Client: A tryptophan sits in the site on this target, a putative pre-16S rRNA nuclease from Gammaproteobacteria. What surrounds it?

Target sequence: MTDPSFQRILGFDFGTKRIGVASAQAITGTATPLAPIPARDGIPDWDKLDALLHEWKPEALVVGLPLNMDDTESELSRLARKFARRMAARFRLPVFMCDERLSSHSARGLLMELQDRRKGKLPSLDSTAAVFIAEAWLADPQRIAP

Starting minibinder: DIEELEEELAAIIILMIRALRQMIRLKRAGRGSPRFRKEMKRLKKTFIENLELFIEVAEELEEAKRRQ

This is the structural model for those sequences.
Amino acid sequence: MTDPSFQRILGFDFGTKRIGVASAQAITGTATPLAPIPARDGIPDWDKLDALLHEWKPEALVVGLPLNMDDTESELSRLARKFARRMAARFRLPVFMCDERLSSHSARGLLMELQDRRKGKLPSLDSTAAVFIAEAWLADPQRIAP
Amino acid sequence: DIEELEEELAAIIILMIRALRQMIRLKRAGRGSPRFRKEMKRLKKTFIENLELFIEVAEELEEAKRRQ
Repeated sequence: MTDPSFQRILGFDFGTKRIGVASAQAITGTATPLAPIPARDGIPDWDKLDALLHEWKPEALVVGLPLNMDDTESELSRLARKFARRMAARFRLPVFMCDERLSSHSARGLLMELQDRRKGKLPSLDSTAAVFIAEAWLADPQRIAP
Repeated sequence: DIEELEEELAAIIILMIRALRQMIRLKRAGRGSPRFRKEMKRLKKTFIENLELFIEVAEELEEAKRRQ
């Protein structure tokens, strides 16, 4: 069941060195890549996250859950859940996980390879996966706990 | 190498088109608020950054073809 009360969200693609970010609005159904948040061993730059939340005032946060092909969780999955729980505690907002494998975009593979080959060249490029996460969640909002 | 660079150019074109479509949708859905103006500015910046990357990769491709 879709919950239309969440009109503004931020999507996150967790990484240990940087975290992709996208803003999304339910009215358009689309997400815009934003500059990624730097991270150090999975610990985000909290000052930049604070400023981001103040600027965008999202109603909910969505974090990608990077599962293995056999549906098992990896160390990266565990760290992504930890990141989501830390945001929930800090910002007192609903935070949901989104299975990254649920995004279906015909050019996804090509765009992800571009991101991998050229990461660091452009902030918006480093947030490509976050765009897919946010749009996938808006299309089928599942309230999956961190 | 040459094939990879050609794939990168195609991917960048997709990002540019996507940014343009997002700007069109934003214009149709929301108008005049500070938040929508900020989002439009970010989309325009994203488009320009993708264009600059396209030019850079195109130059790399041209160089790779000269070495062939």

Consultant: Target W56 lies by a strand surface that includes Q25 and T32. Elsewhere in the site, target L110, L111 and L114 form a greasy helical patch beside R117 and R118. Every structure and outcome here is computed, and none is measured. Each trial changes the two-helix binder and is compared with the best design so far.

Client: What does E7D/R18V/E39Q/E49Q do?

Consultant: It is predicted to diminish binding sharply, leaving no reliable pose. Binder E7 and R18 originally form salt bridges with target R117 and E135. Shortening one and removing the other's charge may cost both, but the swaps cannot be separated.

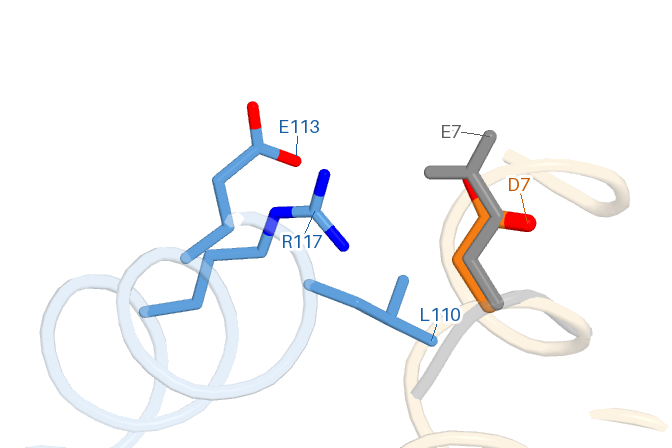
E7D overlaid on the earlier pose near target L110, E113 and R117, with the old side chain gray, the new orange and target residues blue. In every panel, a dashed line is a polar contact in that particular model; some don't hold up in repeat predictions, and the text doesn't count them.

Client: And R18K/A29M/E49K/E60T?

Consultant: Predicted binding is greatly diminished, with no dependable placement. Lysine keeps the charge at binder 18 but has less reach than arginine, and threonine cannot replace binder E60's salt bridge to target R118. Either might matter.

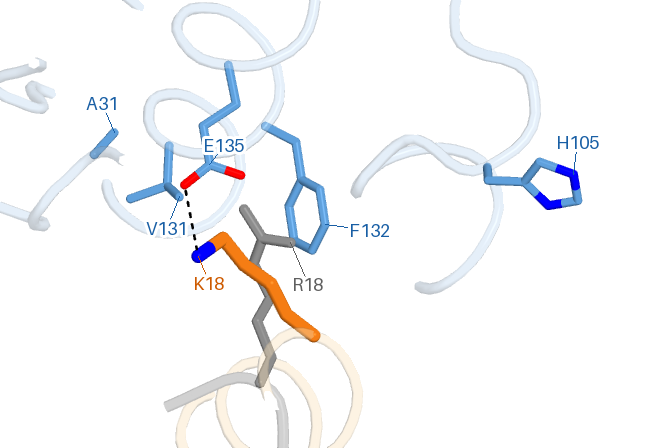
R18K near target H105, F132 and E135.

Client: How does E7R/I12L/L26Y fare?

Consultant: It is predicted to diminish binding heavily. Binder E7 pairs with target R117, I12 rests against target L114, and L26 only grazes target T28. Without a trustworthy new pose, the contacts don't identify a cause.

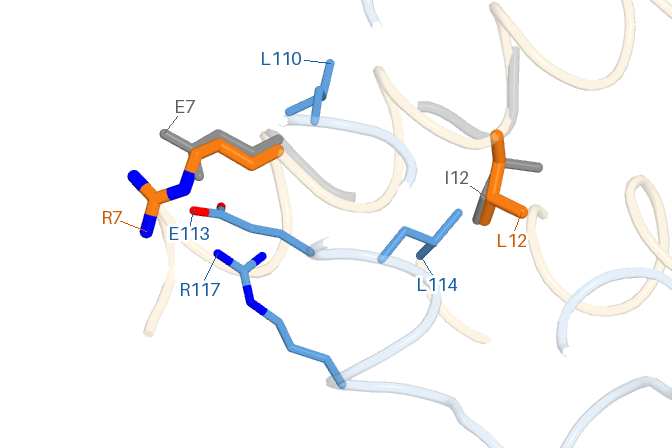
E7R/I12L overlaid on the earlier pose near target L110, E113, L114 and R117.

Client: What about E4A/A11G/K38L?

Consultant: Expect much diminished binding, with the pose uncertain. The swaps trim binder E4, which lies against target R117, and A11, which meets target L110 and L114. Which loss matters, if either, is unclear.

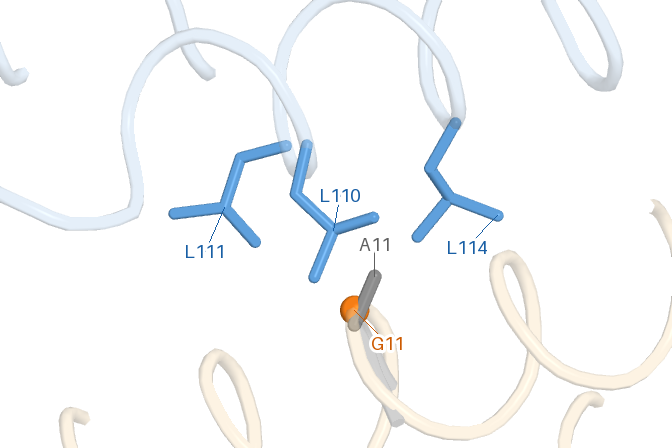
A11G overlaid on the earlier pose near target L110, L111 and L114.

Client: Suppose the trial is E7R/E8D.

Consultant: Predicted binding is essentially unchanged, so the starting design stays. On the first helix, binder R7 trades a salt bridge with target R117 for one with target E113, perhaps offsetting the like charge nearby. The shorter D8 still pairs with target R117 and R118.

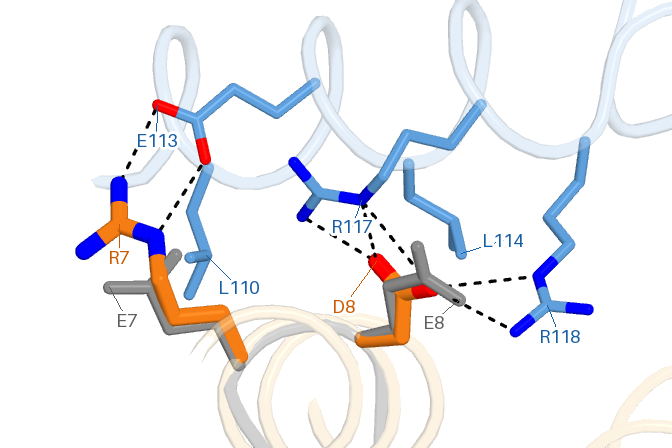
E7R/E8D near target E113, R117 and R118.

Client: And R25A/F36I/E39L/E49Y?

Consultant: That is predicted to diminish binding. Binder L39 stays against target Q25 and T32 but cannot hydrogen-bond to them as glutamate does. Y49 drops the hydrogen bond to target S124, and A25 and I36 largely lose touch. The lost polar bonds may contribute.

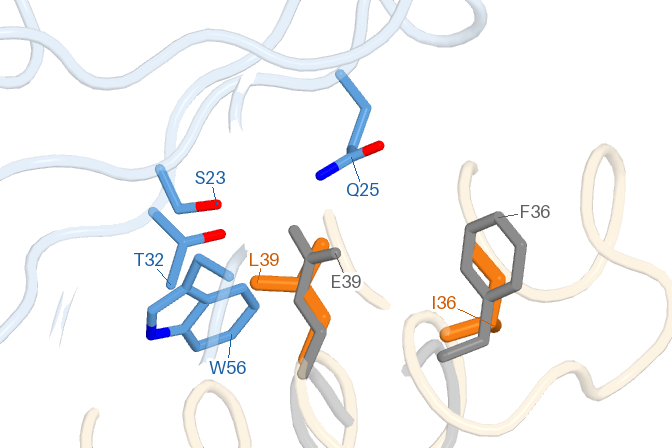
F36I/E39L near target Q25, T32 and W56.

Client: What happens with E7S/L15Y/E49K?

Consultant: The prediction is steeply diminished binding and no settled pose. Binder L15 nestles against target L111, where tyrosine may be too bulky, and E7's salt bridge to target R117 is also given up.

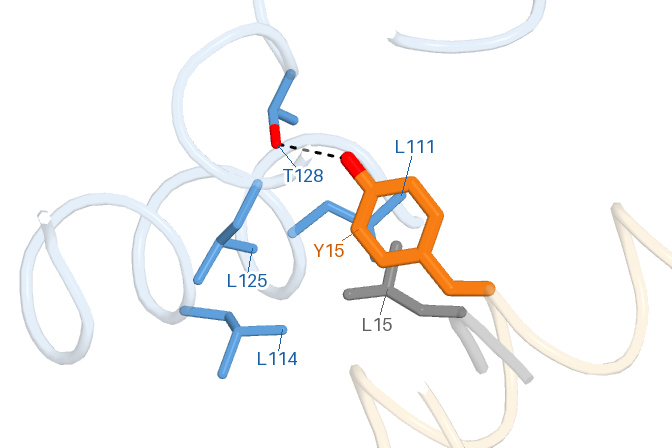
L15Y near target L111, L114, L125 and T128.

Client: How about I13K/I17E/R42Q?

Consultant: It is predicted to diminish binding drastically, with no credible pose. Binder I13 and I17 make no lasting target contact, so charges there may disturb the binder's own fold. R42Q also removes a salt bridge to target E55.

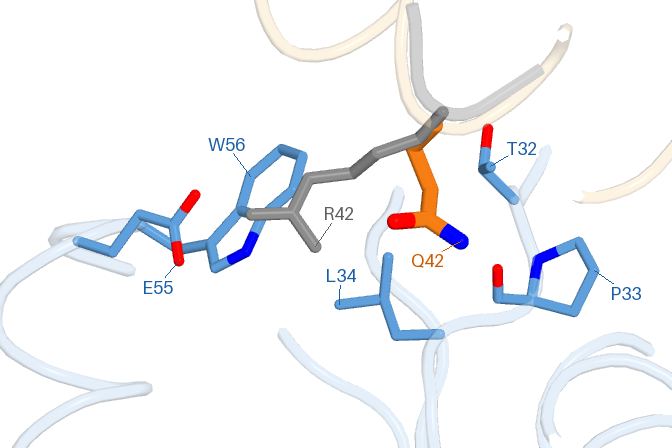
R42Q overlaid on the earlier pose near target E55 and W56.

Client: And R18A/F36M/E39W/L43F?

Consultant: Modelled binding is far diminished, and the placement is unresolved. Alanine cannot pair with target E135 as binder R18 does, while larger rings at binder 39 and 43 might crowd target T32.

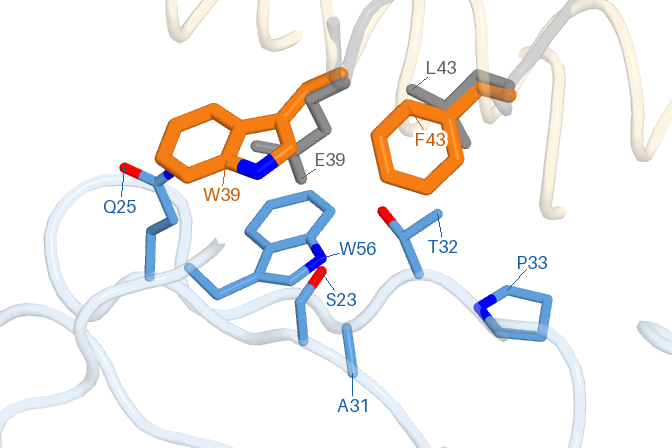
E39W/L43F overlaid on the earlier pose near target Q25, T32 and W56.

Client: What comes of E4W/R42W/E56W/V57D?

Consultant: A large predicted drop in binding, though a pose remains. Binder W42 meets target L34 and W56, and D57 gains a salt bridge to target R118. However, binder E56's bridge to target K121 disappears, as do E7's to target R117 and R42's to target E55. The added bulk apparently fails to compensate.

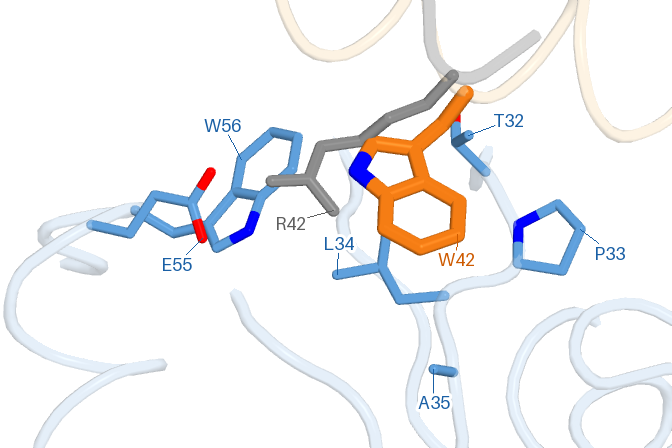
R42W near target L34, E55 and W56.

Client: What about E8K/I14V/R42L?

Consultant: This is predicted to diminish binding severely, leaving the pose in doubt. Binder E8 pairs with target R117 and R118, which would probably repel lysine. Valine also offers less than binder I14 to target A107 and L111.

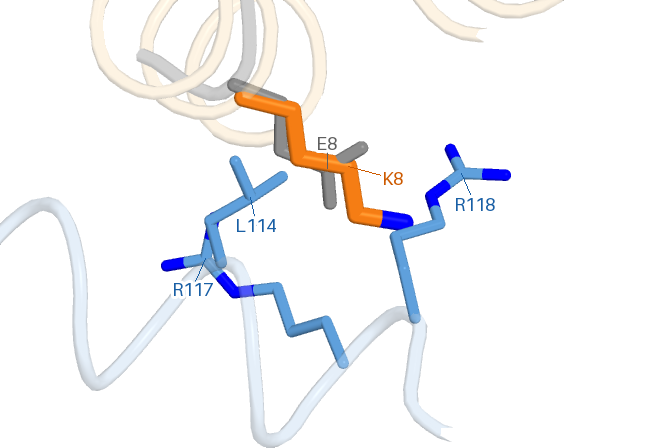
E8K overlaid on the earlier pose near target L114, R117 and R118.

Client: And E7I/R35N/E39S/L43R?

Consultant: Binding is expected to diminish greatly, and no pose is convincing. Serine may be too short for binder E39's hydrogen bonds, and arginine puts a charge where binder L43 covers target T32.

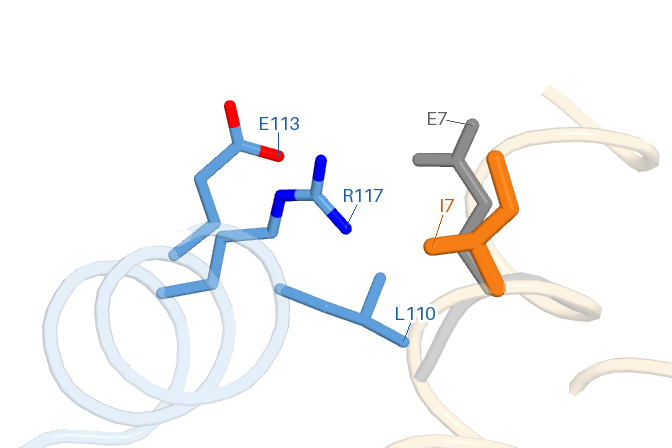
E7I overlaid on the earlier pose near target L110, E113 and R117.

Client: How does E7D/R35E/L43Y/L53Y do?

Consultant: Predicted binding diminishes sharply, without a reliable arrangement. R35E could in principle relieve repulsion from target R8. But tyrosines may not fit where binder L43 meets target T32 and L53 meets target K121 and L122.

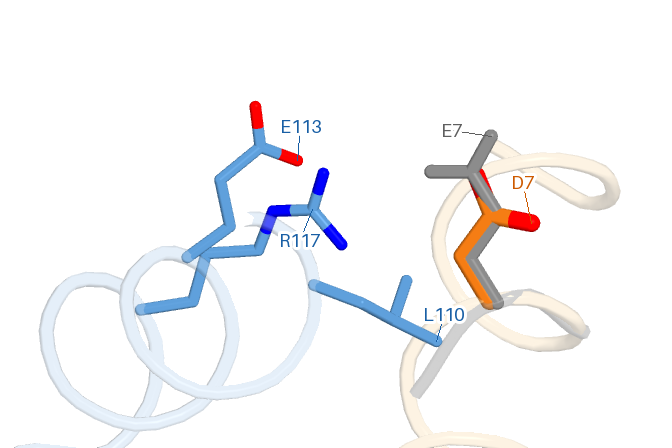
E7D overlaid on the earlier pose near target L110, E113 and R117.

Client: Take E8D/I12L/R35I.

Consultant: Predicted binding holds about level, and the starting design remains the best design so far. Binder D8 keeps its salt bridges, and L12 still touches target L114. I35 leaves target R8 for target I27, ending a like-charge encounter, while binder R25 and A29 lose contacts. The changes may cancel.

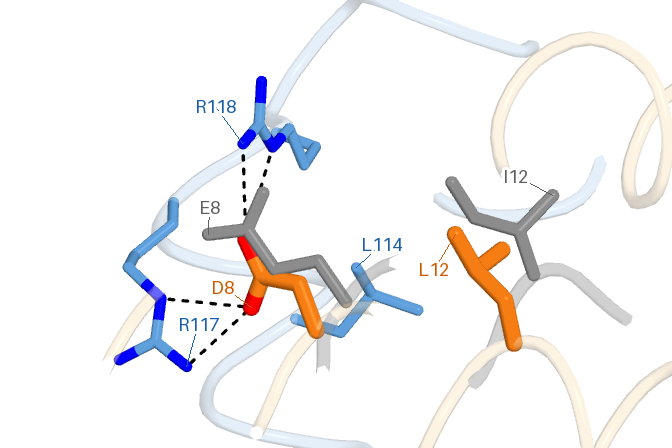
E8D/I12L near target L114, R117 and R118.

Client: And E8D/Q22N/R42Q?

Consultant: It is predicted to boost binding, and becomes the best design so far. Binder Q42 gives up the salt bridge to target E55 but lies against target T32, L34 and W56, a surface that may suit a neutral side chain. N22 keeps target T30 while losing the hydrogen bond to target A31's backbone, and D8 still pairs with both arginines. No swap earns the credit alone.

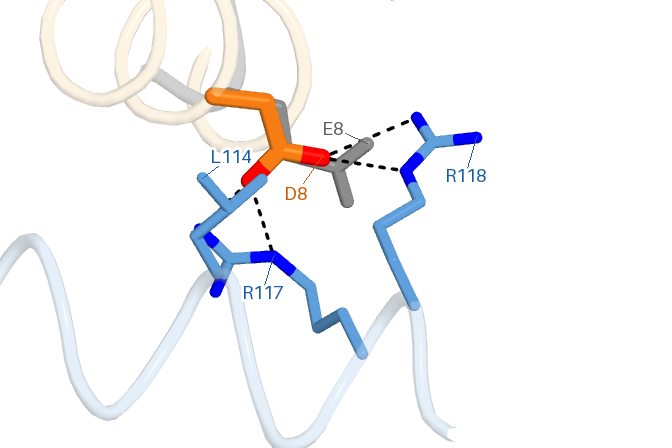
E8D near target L114, R117 and R118.

Client: With those kept, what does R35I/K38L do?

Consultant: The prediction is boosted binding, so both swaps carry forward. Binder 35 goes from skimming the target to resting against its R8 and W56. L38 loses lysine's hydrogen bond to target E55's backbone but stays against that residue and W56. Nonpolar side chains plausibly suit the tryptophan's ring, although both swaps appear in earlier trials without a gain.

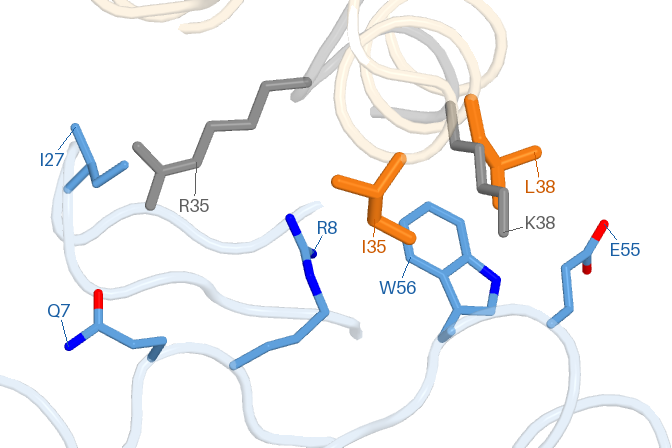
R35I/K38L near target R8, E55 and W56.

Client: On top of that, A11G/R25K/E49D/N50Y?

Consultant: This is predicted to boost binding, and all are kept. Binder Y50 lies against target L122 and S124, which asparagine only brushes. D49 loses the hydrogen bonds to target S124, G11 loosens contact with the target leucines, and K25 still meets target T28. Binder N22 gains a hydrogen bond to target A31's backbone. The tyrosine's broad ring may outweigh the losses, but its effect isn't isolated.

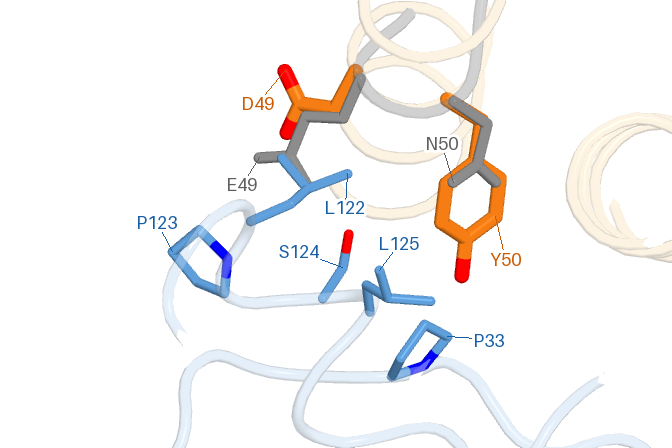
E49D/N50Y near target L122, P123 and S124.

Client: Which design is best overall?

Consultant: That last one, with a confidently modelled interface and far stronger predicted binding than the start.

Final design: DIEELEEDLAGIIILMIRALRNMIKLKRAGRGSPIFRLEMKQLKKTFIDYLELFIEVAEELEEAKRRQ

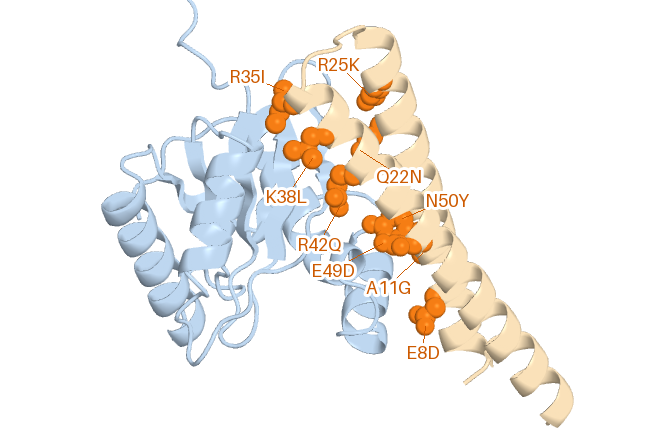
The final complex, with the target pale blue, the binder pale orange and side chains that differ from the start as orange spheres.

Client: So what does this target want from a binder?

Consultant: On the first helix, the predictions favor an acid at binder 8 facing target R117 and R118, and aliphatic side chains at 12, 14 and 15 against the leucine patch. They also favor keeping binder R18 by target E135 and H105.

On the second helix, they favor nonpolar I35 and L38 with neutral Q42 around target W56, E39 bonding to target R8 and Q25, and L43 over target T32. Binder Y50 and L53 cover target L122, while E56 and E60 pair with target K121 and R118.

They argue against a positive charge at binder 8, charges at 13 and 17, bulky rings at 15, 43 and 53, and replacing R18 or E39. Those warnings all come from combined swaps, so each is tentative.